User: The target is a fungal enoyl-CoA hydratase.

Target sequence: MSVPKLETVVITLFKNGVAEIAFNRPKRYNALSPQSYKDWLHALKWAADTNDVKVAVLTGRGKLYTSGQELVLPDPDKKEMQRRRDTTRAVVSAMIQFPKILIGAVNGPSIGFGTTTLALCDVVYAVPEATFTTPFMKLESWVLRKRMRCL

Starting minibinder: SFEELFEMLFGNNPNKKIIRKHFDEVAQELEEAGFSEEEIDRILMNLALIVYELLQYIGDDEKEVENLLEKFLRIIRIWIRAQQ

In silico complex, binder last:
Amino acid sequence: MSVPKLETVVITLFKNGVAEIAFNRPKRYNALSPQSYKDWLHALKWAADTNDVKVAVLTGRGKLYTSGQELVLPDPDKKEMQRRRDTTRAVVSAMIQFPKILIGAVNGPSIGFGTTTLALCDVVYAVPEATFTTPFMKLESWVLRKRMRCL
Amino acid sequence: SFEELFEMLFGNNPNKKIIRKHFDEVAQELEEAGFSEEEIDRILMNLALIVYELLQYIGDDEKEVENLLEKFLRIIRIWIRAQQ
């Protein structure tokens, strides 16, 4: 049973059944490209379906958790825009319906969609210096970061 | 206030009744756990903003909305236990 090898996300399966799913574009601040959404969805589906996985942990490699959605230029055509919205929706749906414990391990700044989707984790742990930024909500008051202990 | 925010965010939503029921259930759970009226109002308002944002991604299909609301009820119960 091999762990998927993905372009923008790295998966590590530990012997105790923890699957670490880490955003792995640290030189781009873990910005979420169209490929990032595809890799993230693939990792979530793999973790959901793999019997050796008992718990999934979302985290980031490098200094940030994620800087949020990457701006893609030039603007895509309507069909590509719809495909990207469909993939983003699929990530949200996979997290809503995730059949195992889903943990957020926030290693640094979390921005935008990355912060929004942390709200779908069963538990979120954050390093003391982590920040949470979204244009629509104040996740910090919801997650209650001060109750998190050092990871 | 939560009631003003709820009407602003969900007043025209086709799933308003099940969303209202969900927030009533969350409010009851928080009251039973000993939270004050001010704390409950603040928590519900923050939850309403989160739910509103996530509904923009999943749309108005009743089953998908129910799945989201059930997920949040479970998360809230975990969070309440972590406070005690």

All structures and binding effects discussed here come from computation, and none has been measured.

The first trial makes E64R/K71Y/Q83W in the binder. What happens?

Advisor: The variant is predicted to bind much more weakly than the starting design, and the model cannot place it reliably. Originally, binder E64 forms a salt bridge with target R89, while binder K71 hydrogen-bonds to the backbone of target M95 and L120. Arginine would put like charges together, and tyrosine lacks lysine's flexible, charged tip, so either could be costly. Binder Q83 has no stable contact to lose.

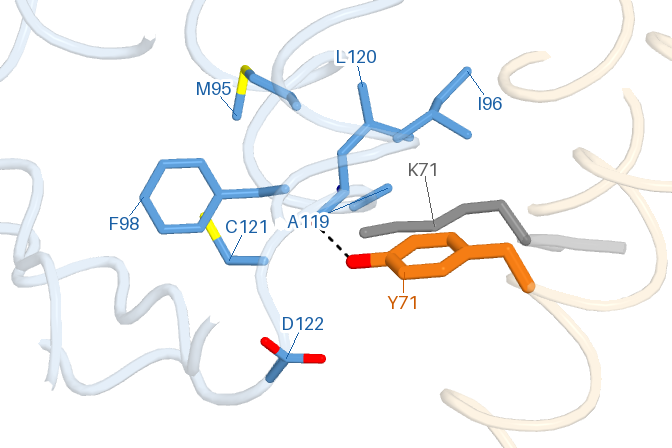
K71Y near target M95, I96 and L120, with the old side chain gray, the new one orange and target residues blue. Only one of the repeated predictions is pictured each time, with dashes for its possible hydrogen bonds; the text follows the consensus of the predictions, so the two can differ.

User: What does N46D/K71P do?

Advisor: It is predicted to weaken binding greatly, leaving no dependable binding mode. Proline cannot make binder K71's hydrogen bonds and tends to disrupt helices, here the binder's fourth. Aspartate also changes the binder side chain that hydrogen-bonds to target S141, though its own effect cannot be separated out.

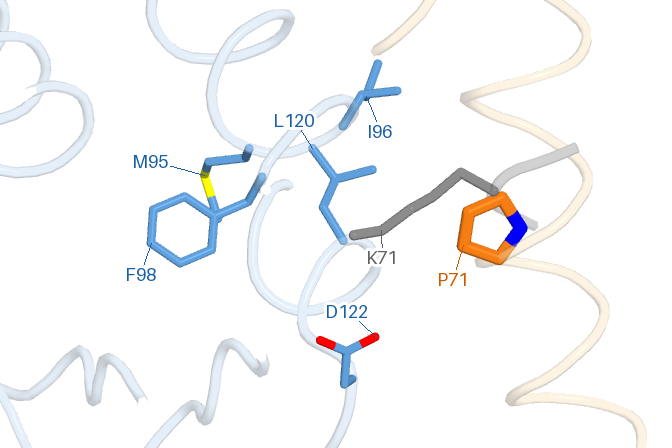
K71P beside target M95, I96 and L120.

User: How about L47E/I50F/L68F/K71Y?

Advisor: By the model, this design is far less likely to bind, and its position is uncertain. In the starting design, binder I50 rests against target M137 and W142, and binder L68 against target I96. Phenylalanines might crowd both spots. Binder K71 is replaced again, and a charge arrives at binder position 47, which has no lasting target contact.

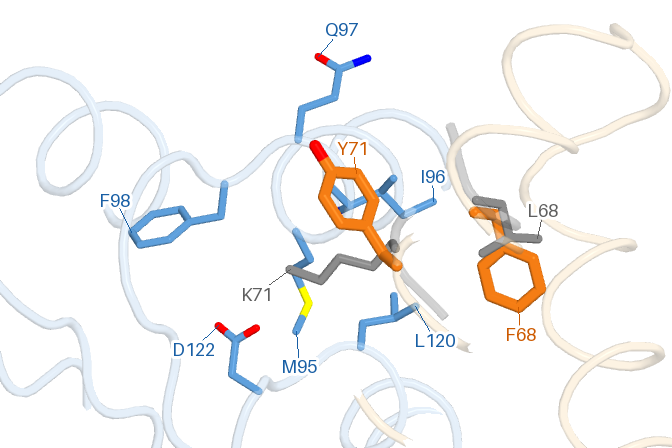
K71Y and L68F around target M95, I96 and L120.

User: And L47F/K71N/R74F/Q83R?

Advisor: Predicted binding is much weaker, with no trustworthy arrangement of the complex. Phenylalanine cannot keep binder R74's salt bridge to target D122, and asparagine may be too short to reach the backbone that binder K71 touches. Binder L47 and Q83 make no consistent target contacts, so the charged pair are the likelier losses.

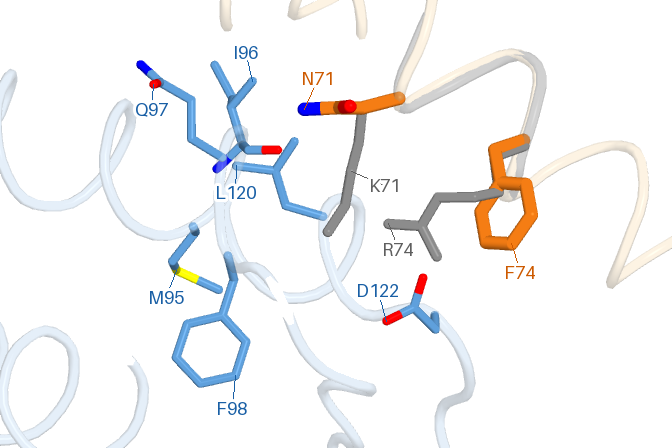
K71N and R74F, laid onto the earlier design's pose, near target M95, L120 and D122.

User: What comes of L49T/E64K/L68F?

Advisor: These substitutions are predicted to weaken binding sharply, and no clear pose emerges. Lysine at binder position 64 would face the positive target R89, while phenylalanine adds bulk beside target I96. Binder L49 only grazes target F136, so threonine has little direct contact to disturb.

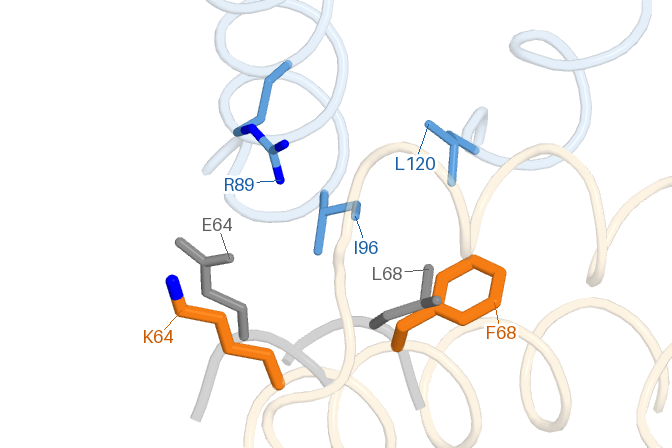
L68F and E64K near target R89, I96 and L120.

User: How does I43Q/L49F/L68R fare?

Advisor: It is predicted to bind far more weakly, again without a reliable placement. Binder I43 and L68 lie against target W142 and I96, respectively. Polar glutamine and charged arginine plausibly suit those greasy surfaces less well, although the larger ring at binder position 49 could also contribute.

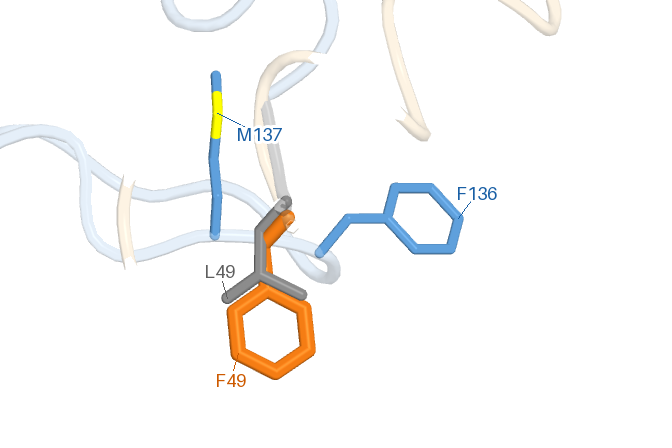
L49F, laid onto the earlier design's pose, beside target F136 and M137.

User: What is the effect of E53T/L68W/Q83W?

Advisor: The design is much less likely to bind, by the model, which finds no convincing complex. Threonine may not reach target T116, to which binder E53 hydrogen-bonds, and tryptophan is much larger than the leucine beside target I96. Every replacement of binder L68 so far belongs to a poor variant, but always alongside other substitutions.

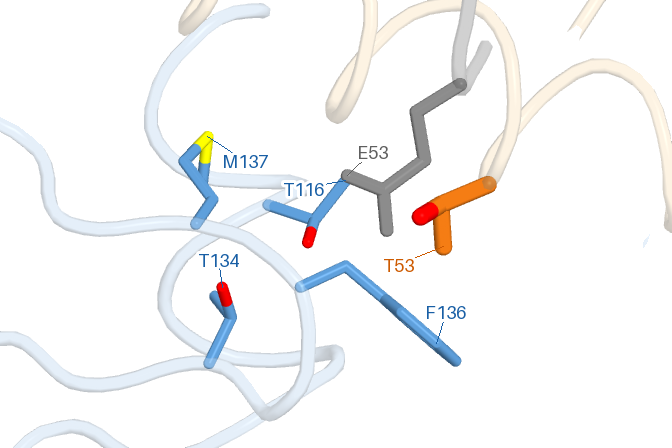
E53T among target T116, F136 and M137.

User: What about N46T/I58Q/I75N?

Advisor: This set is predicted to weaken binding severely and leaves the pose unresolved. Binder I58 contacts target V92 and I96, and binder I75 contacts target L120 and C121, so amides probably give up useful hydrophobic packing. Binder N46's hydrogen bond to target S141 may go too. The starting design remains the best design so far.

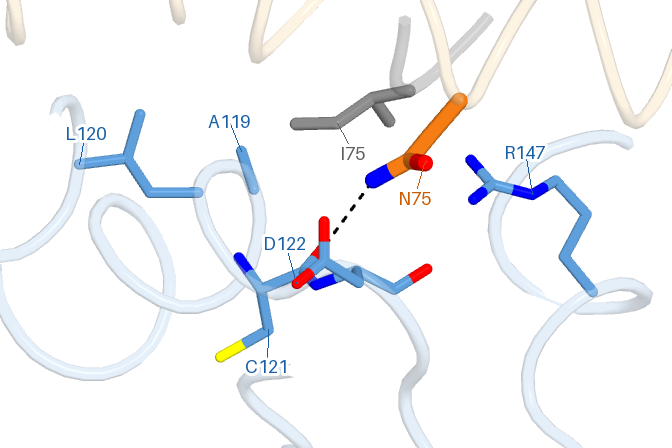
I75N next to target L120, C121 and D122.

User: How does I43L/L49E/E53V compare?

Advisor: It is predicted to bind more tightly and becomes the best design so far. Binder V53 gives up glutamate's hydrogen bond to target T116 and settles against target F136 and M137, nonpolar neighbours that plausibly suit valine. Binder E49 lightly touches target F136 and K138, putting a negative charge near a positive one. Binder L43 keeps the contact with target W142. All three are carried forward, with their individual shares unknown.

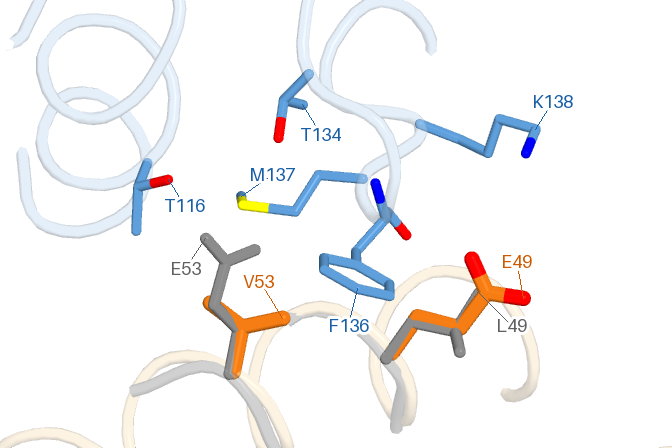
E53V and L49E near target T116, F136, M137 and K138.

User: On that background, what does N46D/L54F do?

Advisor: The pair is predicted to strengthen binding, and both substitutions join the best design so far. Binder D46 trades a hydrogen bond to target S141 for salt bridges with target K138 and R145. Binder F54 keeps leucine's contacts with target T116 and L120 and also reaches V92, A119 and L139, suggesting that the ring fills this largely hydrophobic patch better.

Elsewhere, binder E49 gains packing with target K138, and binder W79 with target R145 and K146, while binder L43, I50 and I58 lose packing with target W142, M137 and I96, respectively. N46D also appears in the second trial, which points to proline as the likelier problem there.

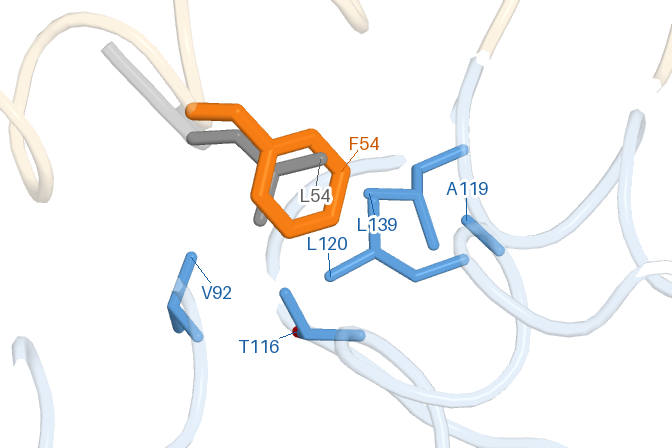
L54F among target V92, T116, A119, L120 and L139.

User: What happens with L43I/W79Y?

Advisor: The variant is predicted to bind about as tightly, so neither substitution is kept. Tyrosine at binder position 79 lies against target R145 and K146 just as tryptophan does, and either ring can cover these long, positive side chains. At binder position 43, both leucine and isoleucine only skim the target.

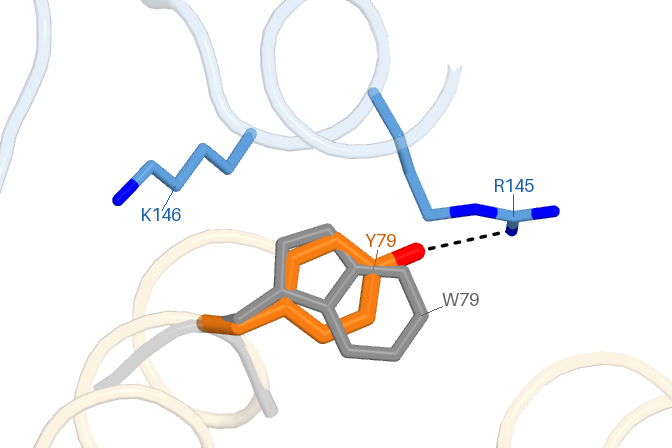
W79Y beside target R145 and K146.

User: And Q28K/R42E/W79Y?

Advisor: Predicted binding is essentially unchanged, and the best design so far stands. Binder positions 28 and 42 have no persistent target contact before or after, which may explain why their charges matter little here. Binder Y79 keeps target R145 and exchanges K146 for W142.

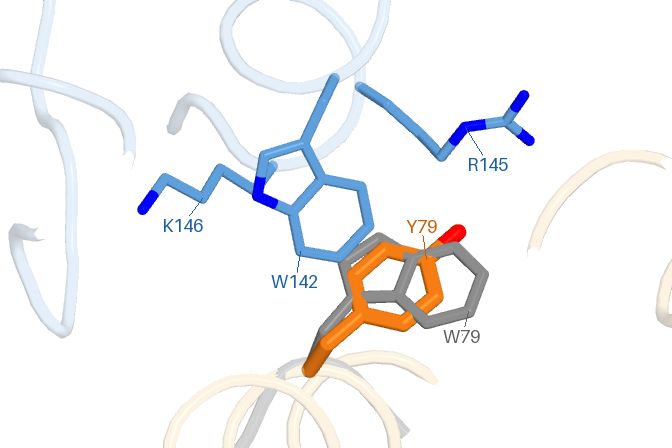
W79Y near target W142, R145 and K146.

User: What does I50Y/Y57M give?

Advisor: It is predicted to bind more weakly and is set aside. Binder Y50 contacts target A119, M137 and V143 in place of isoleucine's K138, L139 and W142. Binder M57 keeps target F113 but loses V92 and the backbone hydrogen bond to R89.

Binder L43 and L47 gain contact with target W142, but binder D46 loses its salt bridge to target R145, and binder E49 and V53 lose packing too. This suggests that the binder's third helix sits differently, whether from added bulk at 50 or the missing ring at 57.

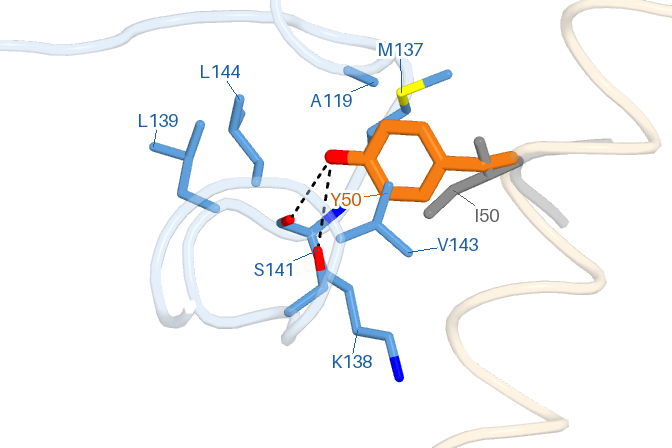
I50Y among target A119, M137, K138, L139 and V143.

User: How does I58V/L68F/A82Q turn out?

Advisor: By the model, it is far less likely to bind, with no secure placement. Binder I58 and A82 touch the target only lightly in the best design so far, whereas binder L68 lies against target I96. A poor fit for phenylalanine there would agree with the earlier trials, though none tests it alone.

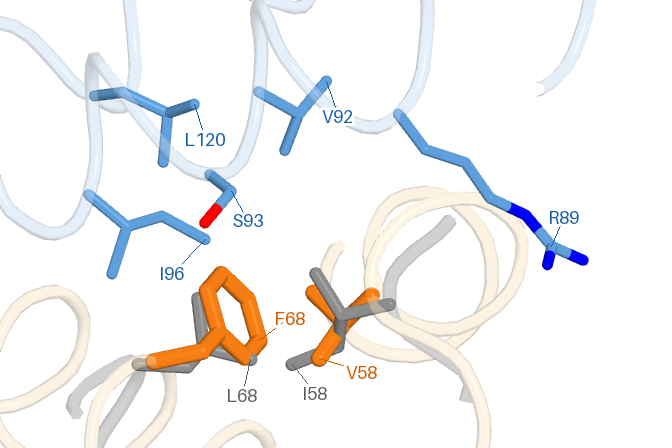
L68F and I58V near target R89, V92 and I96.

User: What about E49L/I50W/F54Y/R74L?

Advisor: The combination is predicted to weaken binding drastically, and the model settles on no clear complex. Leucines remove the binder's charges opposite target K138 and D122. Tryptophan adds bulk where binder I50 meets target L139 and W142, and tyrosine brings a hydroxyl into the mostly nonpolar surroundings of binder F54. Any of these could contribute.

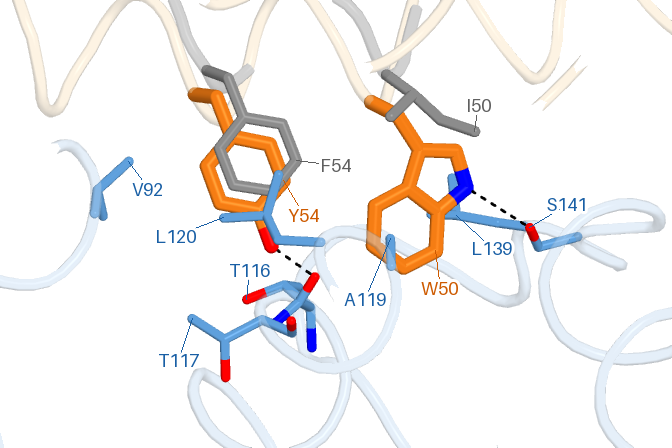
F54Y and I50W around target V92, T116, L120 and L139.

User: What follows from D46E/E49I/Q56R?

Advisor: This design is predicted to bind much more weakly, although it still has a modelled pose. Binder E46 hydrogen-bonds to target S141 and lacks aspartate's salt bridges to K138 and R145, so keeping the charge does not keep the pairing. Binder I49 moves from target K138 to M137, and binder R56 merely brushes target F136. Binder V53 and F54 also lose target F136 and L139, respectively. A poorer match to the target's positive patch is a plausible cause.

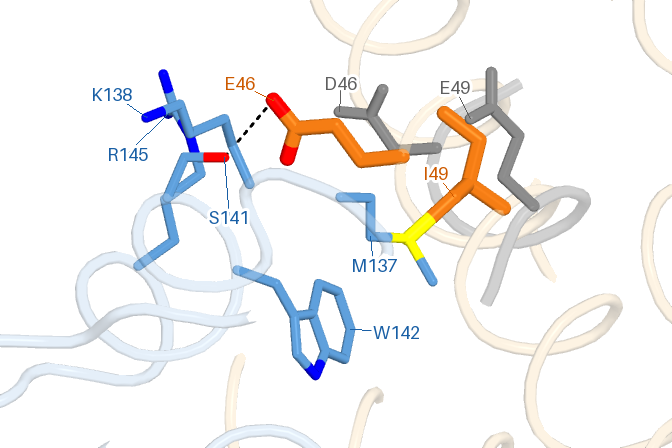
D46E and E49I near target M137, K138, S141 and R145.

User: And E25K/W79Y?

Advisor: The variant is about as likely to bind, by the model, and is not carried forward. Binder position 25 makes no regular target contact with either charge, and binder Y79 preserves the packing against target R145 and K146.

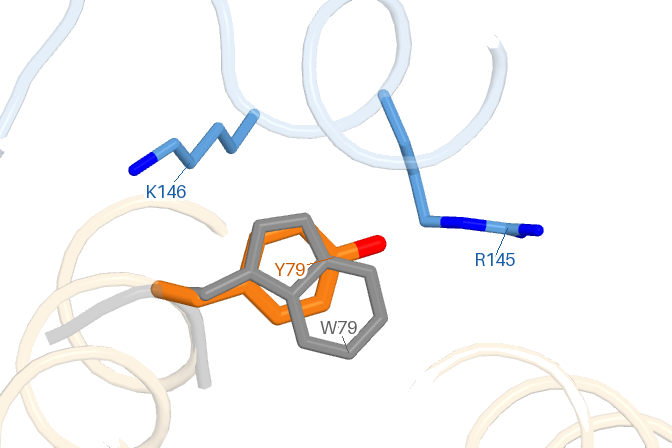
W79Y alongside target R145 and K146.

User: What does R42E/F72L/W79Y/A82L do?

Advisor: It is predicted to bind more tightly, and all four substitutions are kept. Binder E42 just reaches the positive target R145, and binder Y79 contacts target W142 as well as R145 and K146. Binder L72 gives up packing with target L120 and grazes A119, while binder position 82 shifts its faint contact from target R149 to M148.

Binder L5 and M45 now meet target K138, and binder L43 regains target W142. However, binder D46 loses its salt bridge to target K138, and binder F54 loses target L139. R42E and W79Y appear together in an earlier trial with no predicted gain, hinting that F72L, A82L or the combination matters. The contacts do not settle why.

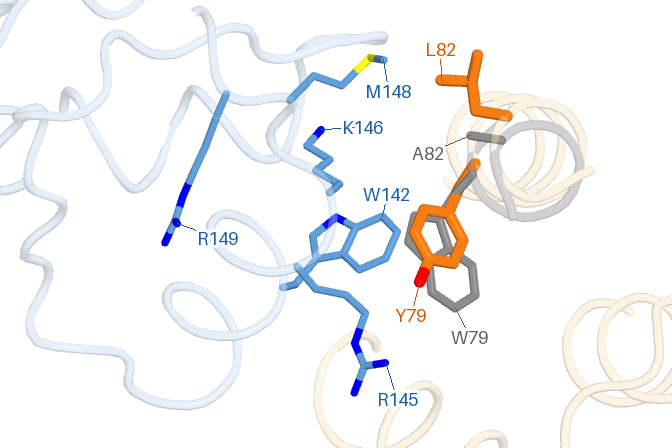
W79Y and A82L near target W142, R145, K146 and M148.

User: Which design is best overall, and what does this target want from a binder?

Advisor: The best carries R42E/I43L/N46D/L49E/E53V/L54F/F72L/W79Y/A82L. It is predicted to bind far more tightly than the starting design, with a confidently modelled interface.

Final sequence: SFEELFEMLFGNNPNKKIIRKHFDEVAQELEEAGFSEEEIDELLMDLAEIVYVFLQYIGDDEKEVENLLEKLLRIIRIYIRLQQ

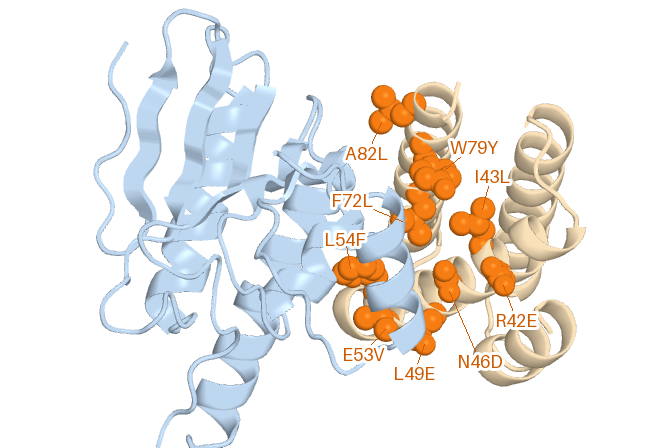
The whole final complex, with the target pale blue, the binder pale orange and side chains that differ from the start as orange spheres.

The predictions favor a hydrophobic centre on the binder's third and fourth helices. Phenylalanine at 54 covers target V92, A119 and L120, and tyrosine at 57 covers target T88, V92 and F113. Around these rings, aliphatic side chains suit the binder: I50 and V53 by target L139, I58 and L68 by target I96, and L43, I75 and I76 by target W142. Binder position 79 accepts tyrosine or tryptophan against target R145 and K146.

At the edges, the predictions favor complementary charges: binder D46 and E49 near target K138, K71 reaching the backbone of target M95, and R74 paired with target D122.

They disfavor designs with aromatic bulk at binder positions 50 or 68, polar side chains at 43, 58, 68 or 75, a positive charge at 64, a longer acid at 46, or replacements for K71 and R74. Since every trial combines substitutions, these are patterns across designs, and no single position's effect is established.